# Tuning a nanobody against a ribonuclease P protein

The target is the ribonuclease P protein component from an unclassified Elusimicrobiota bacterium, and the sequence may cover only one domain.

Target: MGLSRLNRLTKSDNFAKIKKSKRCRKFLSGGFVFYICPNGKSVSRMSVVCSSKLGDACKRNRLKRLVHEIFRLNHTRFLQNADIIVIPQKEVIPSVNYRYVEKYFLEAFQKAGVIRMEPQMNADGHR

Starting nanobody, 122 residues: QVQLVESGGGSAQPGGSLRLSCAVSGSISEIFYLGWFRQAPGKQRELVARIFSYGGLTNYADSVKGRFTISRDNGWNTVYLQSNSLKPEDSAVYYCNVKAFTEDSPELPDYWGQGTQVTVSS

Co-folded model of the target and the binder:
């Protein structure tokens, strides 16, 4: 299933204001620019901002599906709820698969302090 | 603020080699990649090679694969392009490039050097 409507940031949510919030963290992980901004709400929310320069609609939609799936599987682990804006860079597209997205999203969530590190070998398979 | 200084350009015979270097300085907080682009007269600037700061990843143009090698120092202050088996088609101005966050930039802009000429005899 896709991402719940309650867990989606939309254009009406004023991304510029979210990005400028006091506790917002910005960084780069695996070719994705992340803004991870504690939101003080009862749910975490996410948006993937894909430029048309990333490739055709098929490639953009596949990337969005992978990102949504990684968020869906992990957002209940968050120590505090956050608004998350993810901006994939076009250079990452040839490298994208489930394991790649999972690795660098979990790294970003840990760096932002919204999840704890768990043993990753069993969850990711082989290392 | 970000400064890129290329060196190592010049003339070569077909089949010869050149090593390009680029010194990168300034207030850079996170590097996405370092790379080399080139532009021949009458053509658009094209990617030659780049090395990403993550995953050990590199990209090469198909036209240089197996002949050119990109590398960098451990501190990400210098990027190199070892250009072997040079062909007349490799003649161009070569530009050093970094894509990075700076303290003053909220996005990932590209920064460019002034370029260094590589000329391979026909």
């Amino acid at each position: 299933m896709g991402l719940s409507r309650l867990n989606r940031l939309t254009k009406s949510d004023n991304f510029a204001k979210i990005k400028k919030s006091k506790r917002c963290r910005k960084f780069l992980s695996g070719g994705f620019v992340f803004y991870i901004c504690p939101n003080g709400k009862s749910v975490s929310r996410m948006s993937v901002v894909c430029s048309s320069k990333l490739g055709d609609a098929c490639k953009r939609n596949r990337l969005k599906r992978l990102v949504h799936e990684i968020f869906r599987l992990n957002h209940t682990r968050f120590l505090q709820n956050a608004d998350i804006i993810v901006i994939p860079q076009k250079e990452v597209i040839p490298s994208v698969n489930y394991r790649y997205v999972e690795k660098y999203f979990l790294e970003a969530f840990q760096k932002a302090g919204v999840i704890r590190m768990e043993p990753q070998m069993n969850a990711d398979g082989h290392r | 603020q970000v400064q890129l200084v290329e060196s190592g350009g010049g003339s070569a015979q077909p089949g010869g080699s050149l090593r390009l270097s680029c010194a990168v300085s300034g207030s850079i907080s996170e590097i996405f990649y370092l790379g080399w682009f080139r532009q021949a007269p009458g053509k658009q600037r094209e990617l030659v090679a780049r090395i990403f700061s993550y995953g050990g990843l590199t990209n090469y143009a198909d036209s240089v694969k197996g002949r050119f090698t990109i590398s960098r120092d451990n501190g990400w202050n210098t990027v190199y392009l070892q250009s072997n088996s040079l062909k007349p088609e490799d003649s161009a101005v070569y530009y050093c490039n970094v894509k990075a966050f700076t303290e003053d930039s909220p996005e990932l802009p590209d920064y460019w050097g002034q370029g260094t000429q590589v000329t391979v005899s026909s």

Numbering runs sequentially along each chain rather than following an antibody scheme. Every structure and outcome here is computed, with no binding measured experimentally.

The site includes target strand residues K26, F27, L28, V33 and Y35, loop residues G30, G31 and Q89, and helical residues E91, Y100 and Y104. The nanobody's CDR1 lies against target L28 and E91, CDR2 reaches E91 and the two tyrosines, and CDR3 meets the strands.

Each round makes substitutions in the baseline, the best design so far. Residues belong to the nanobody unless marked as the target's.

## Round 1: R50K and S105A

R50 forms a salt bridge with target E91, and S105 makes a backbone hydrogen bond to target K26. The variant ranks worse, although K50 and A105 keep both interactions. The contacts do not explain the loss.

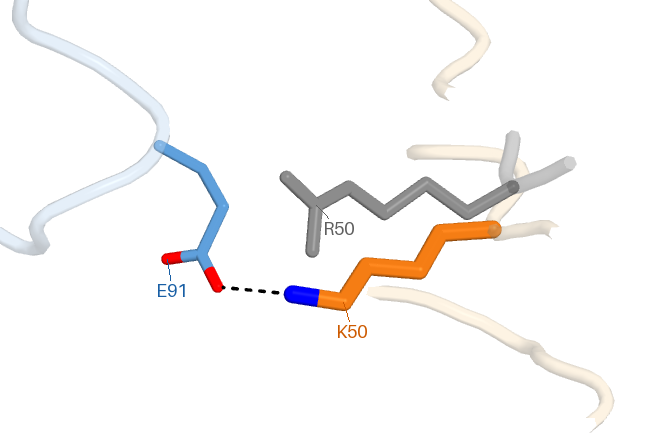
R50K beside target E91, with the old side chain gray, the new one orange and the target blue. Dashes in these pictures mark polar contacts in a single prediction; the discussion ignores those that don't recur across predictions.

## Round 2: Y33R and S105Y

Y33 rests against target E91, while S105 bonds to target K26 through the backbone. The predicted loss is large, and no reliable pose emerges. Arginine could complement glutamate, but it may replace the ring's packing poorly, or tyrosine may be too bulky at 105.

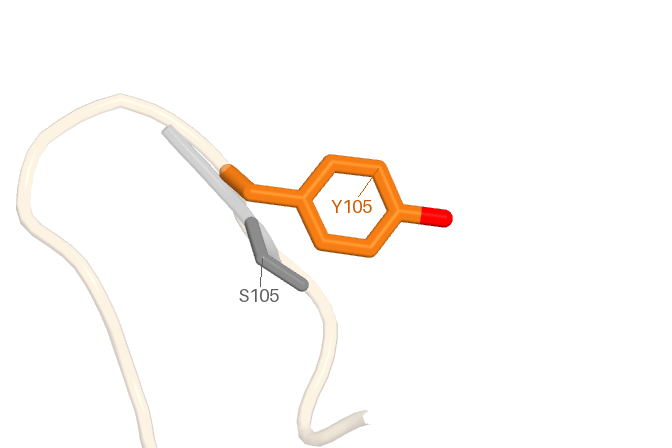
S105Y, overlaid on the earlier design's pose.

## Round 3: F52Y, P106L and L108F

F52 contacts target E91, P106 makes a backbone hydrogen bond to target Y35, and L108 lies against target L28 and Q89. This combination ranks far lower, with its placement uncertain. All three side chains grow, and removing proline frees the backbone, so crowding or a looser CDR3 could be responsible.

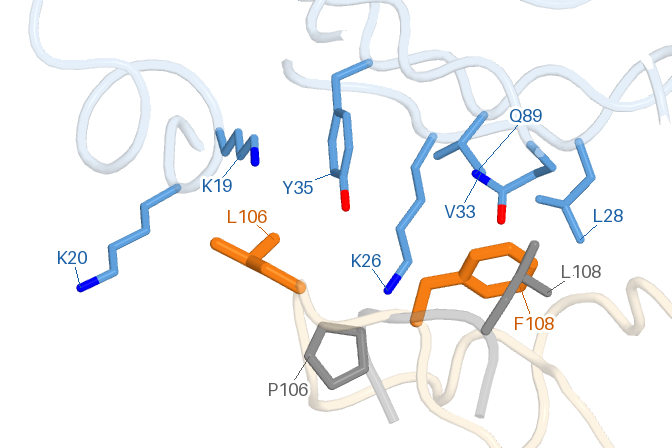
L108F and P106L near target K26, L28, V33, Y35 and Q89.

## Round 4: E30L, Y54H, F101K and L108I

E30 touches target L28 and hydrogen-bonds to its backbone. Y54 covers target G30, G31, Y100 and Y104. F101 sits on target K26, F27, L28 and V33, with L108 also on target L28.

The substitutions are predicted to destabilize the complex severely, and no dependable pose remains. One suspect among the four is K101, which brings positive charge to a largely nonpolar patch beside a target lysine.

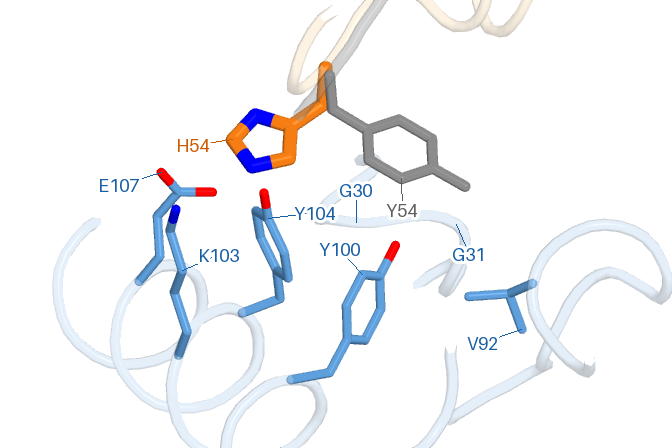
Y54H, overlaid on the earlier pose, near target G30, G31, Y100 and Y104.

## Round 5: E30Y and E107D

E30 bonds to the backbone of target L28, whereas E107 only grazes target K26. The pair ranks far worse and cannot be placed confidently. A bulky ring may fit poorly at 30, though shortening the acid at 107 could also contribute.

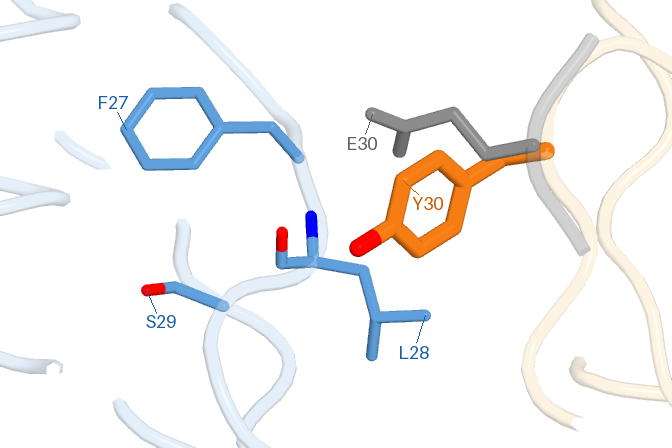
E30Y, overlaid on the earlier pose, beside target F27, L28 and S29.

## Round 6: Y33K and Y54F

Y33 leans on target E91, and Y54 spans the target's glycine loop, Y100 and Y104. The result is a predicted loss.

K33 gains a salt bridge to target E91, and T102 a backbone hydrogen bond to target K26. However, F54 keeps only the glycines, F32 loses target G31 and E91, and L108 loses target Q89. The new polar contacts apparently do not repay the lost packing.

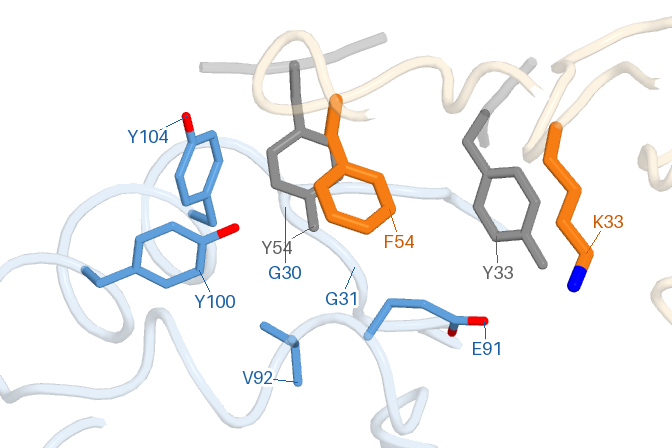
Y54F and Y33K among target G30, G31, E91, Y100 and Y104.

## Round 7: Y54D, S105L, E107R and L108K

Y54 adjoins the target's glycines and tyrosines. In CDR3, S105 bonds to target K26, E107 brushes it, and L108 contacts target L28 and Q89. The variant ranks about level with the baseline, which remains the starting design.

The pose shifts. D54 touches target S29 and bonds to the backbone of target G30, while the three new CDR3 residues make no lasting contact. E30 and F32 give up a bond and packing, respectively, at target L28, and R50 loses its salt bridge. In exchange, E30 pairs with target K26, K99 meets target E91, and F101 reaches target G31. This rearrangement seems to offset the losses.

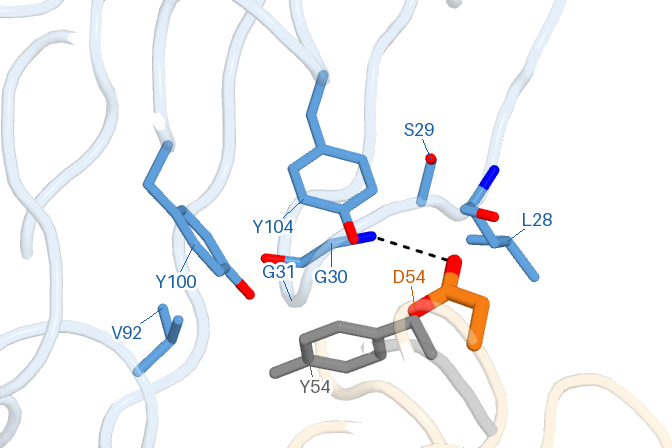
Y54D near target S29, G30, G31, Y100 and Y104.

## Round 8: F32Q, Y33H and Y54N

F32 nestles among target L28, G31, Q89 and E91. Y33 also touches target E91, and Y54 reaches the target's tyrosines. Replacing them gives a large predicted loss and no trustworthy pose. Three smaller, more polar side chains probably leave too little packing surface.

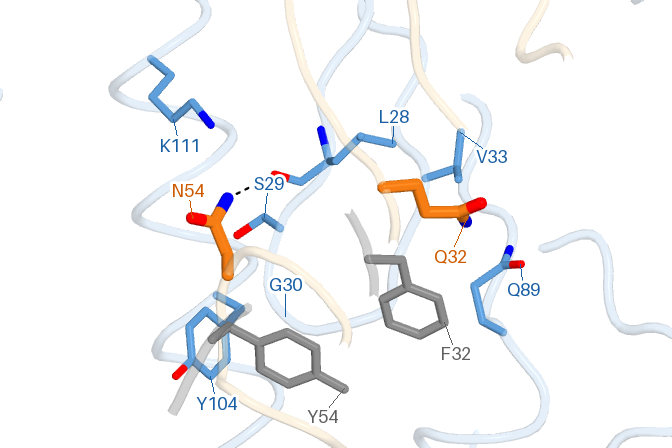
Y54N and F32Q with target L28, G30, Q89 and Y104.

## Round 9: F52K and Y54S

These CDR2 rings contact target E91 and the target's glycine and tyrosine patch, respectively. The variant ranks much lower, with no settled placement. Lysine's possible attraction to target E91 may be insufficient to replace two aromatic surfaces.

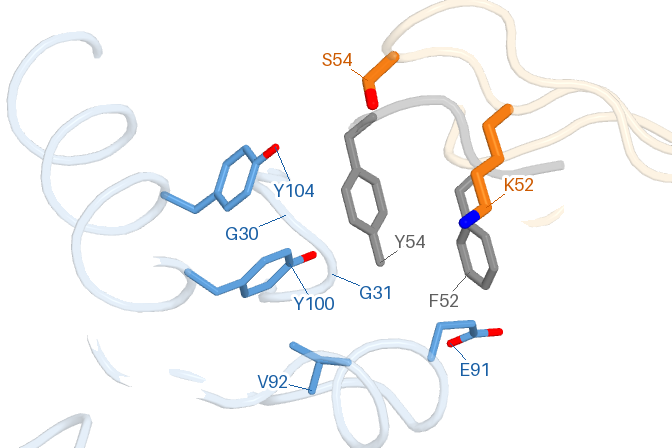
Y54S and F52K near target G30, G31, E91, Y100 and Y104.

## Round 10: F101L, D104A and S105D

F101 covers target K26, F27, L28 and V33. D104 has no persistent contact, and S105 bonds to target K26. The variant ranks better, so all three substitutions enter the baseline.

L101 retains target K26 and F27, A104 stays out of contact, and D105 preserves the backbone bond. K99 gains a salt bridge with target E91. Leucine may let CDR3 settle differently while staying nonpolar, but no substitution can be credited alone.

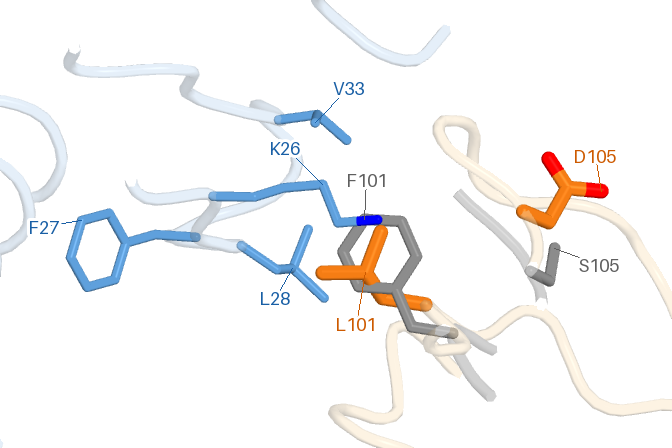
F101L and S105D against target K26, F27, L28 and V33.

## Round 11: I31F, L101Q and P106Y

I31 skims target L28, L101 contacts target K26 and F27, and P106 bonds to target Y35. The changes are predicted to destabilize the complex greatly, leaving its geometry uncertain. As in rounds 3 and 4, losing proline at 106 or making 101 polar may be costly.

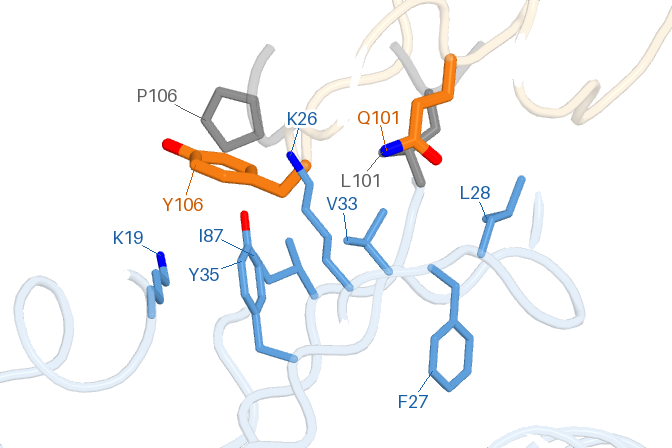
P106Y and L101Q near target K26, F27, L28, V33 and Y35.

## Round 12: E30S and G55N

E30 packs against target L28 and bonds to its backbone, while G55 lightly touches target Y104. This pair brings a predicted gain and becomes the baseline.

S30 keeps the packing without the bond, N55 makes no regular contact, and the K99 salt bridge disappears. F32 now reaches target V92. That added nonpolar contact may help, but the contacts explain the gain only partly.

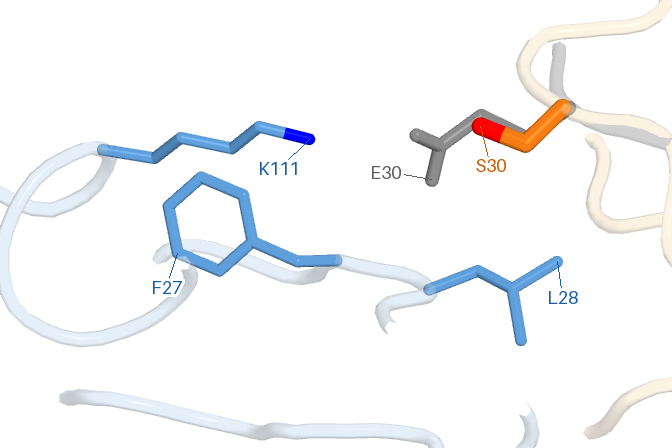
E30S beside target F27, L28 and K111.

## Round 13: F32L, R50E and F52N

F32 now contacts target G31, Q89, E91 and V92. R50 pairs with target E91, and F52 rests against it. The trio ranks far worse, without a credible pose. Putting an acid opposite target E91 likely causes repulsion, just as two surrounding rings are removed.

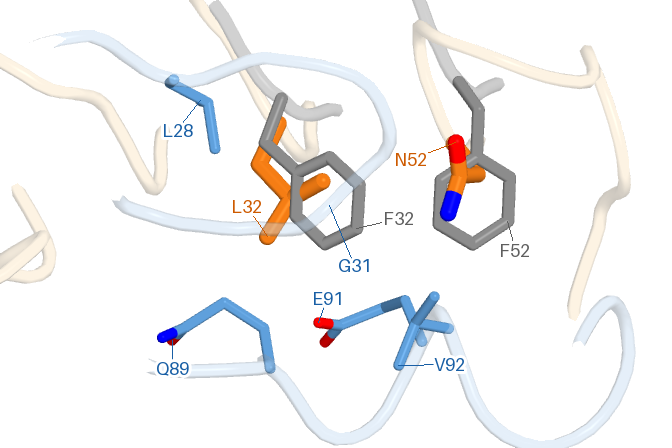
F32L and F52N around target L28, G31, Q89, E91 and V92.

## Round 14: F32L and A104D

F32 has the same four partners, and A104 has none. The variant ranks lower. L32 keeps only target Q89, while D104 remains out of contact. Leucine probably cannot span the ring's footprint, although restoring D104 may also undo some of round 10's gain.

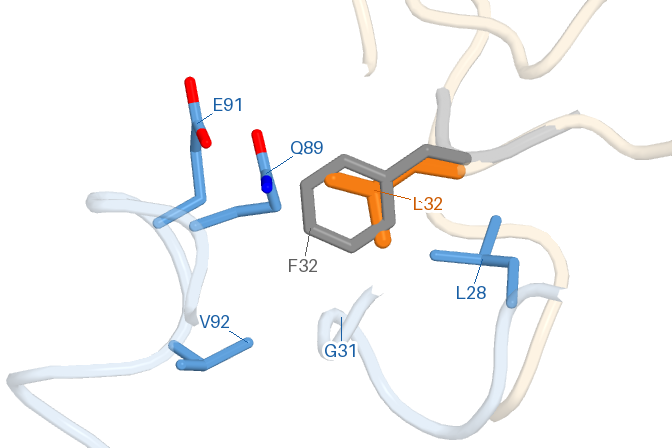
F32L near target L28, G31, Q89, E91 and V92.

## Round 15: R50Q, Y54W and K99G

R50 pairs with target E91, and K99 grazes target Q89 and E91. Y54 contacts target G30, Y100 and Y104, now with a hydrogen bond to target Y100. A large predicted loss follows, and the pose is unresolved. Two positive charges vanish near target E91, and tryptophan may not fit tyrosine's place.

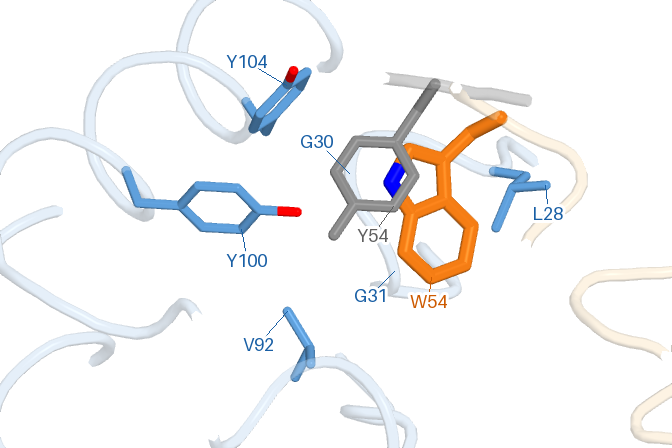
Y54W beside target G30, G31, V92, Y100 and Y104.

## Round 16: R50S and Y54R

R50 supplies its salt bridge to target E91, and Y54 its packing and bond to target Y100. The design ranks far lower and has no convincing placement. Serine cannot replace the charge, and arginine may suit the aromatic patch poorly.

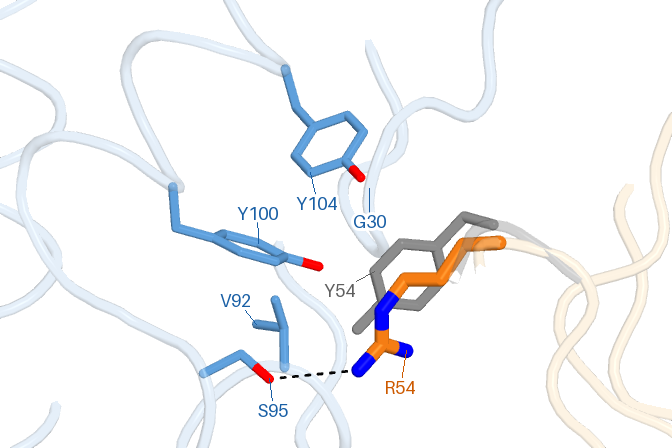
Y54R near target G30, V92, Y100 and Y104.

## Round 17: S30E, T58K, D105S and P109E

S30 touches target L28, and D105 makes the backbone bond to target K26. T58 and P109 have no stable contacts. These substitutions are predicted to stabilize the complex and are kept.

The restored E30 contacts target F27 and L28, regains its hydrogen bond, and forms a salt bridge with target K111. S105 keeps the backbone bond, while K58 and E109 stay out of contact. F32 regains target L28, Y54 reaches target V92, and K99 again pairs with target E91.

Glutamate's reach and charge plausibly help. Since removing it accompanied a gain in round 12, its value may depend on the other substitutions.

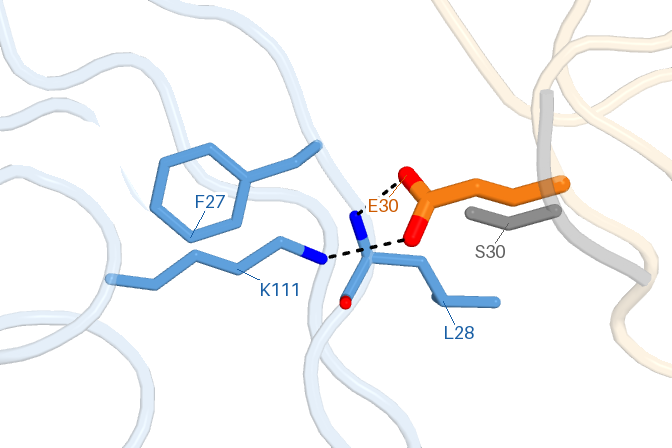
S30E with target F27, L28 and K111.

## The final design

The round 17 design is the best overall, ranking far higher than the start with a confidently predicted interface. Its net substitutions are G55N, T58K, F101L, D104A and P109E.

Final nanobody: QVQLVESGGGSAQPGGSLRLSCAVSGSISEIFYLGWFRQAPGKQRELVARIFSYNGLKNYADSVKGRFTISRDNGWNTVYLQSNSLKPEDSAVYYCNVKALTEASPELEDYWGQGTQVTVSS

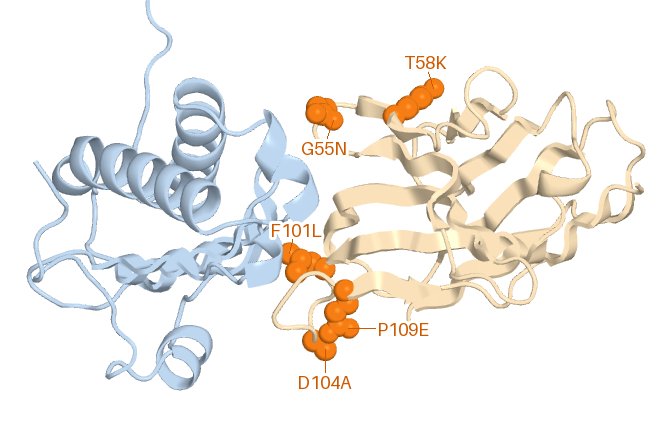
The final complex, with the target pale blue, the nanobody pale orange and side chains that differ from the start as orange spheres.

## What this target wants

The predictions favor aromatic packing around target E91, supplied by F32, Y33 and F52, with a positive charge nearby. K99 provides that salt bridge in the final design. R50 provides it earlier, and every variant replacing it ranks lower, though always with other substitutions.

At 54, tyrosine suits target G30, V92, Y100 and Y104, combining packing with a hydrogen bond. Aspartate breaks even only in a shifted pose. At 30, glutamate can reach both the backbone of target L28 and target K111, although serine is also accommodated.

Along the target's strands, the predictions favor nonpolar side chains such as L101 and L108 against target L28 and V33. Backbone hydrogen bonds link T102, E103 and S105 to target K26, and P106 to target Y35, while E107 rests on target I87.

They disfavor combinations that strip several rings, put an acid at 50, make 101 polar, replace P106, or place large nonpolar or aromatic side chains at 30. Because every round changes several residues, these preferences remain inferences.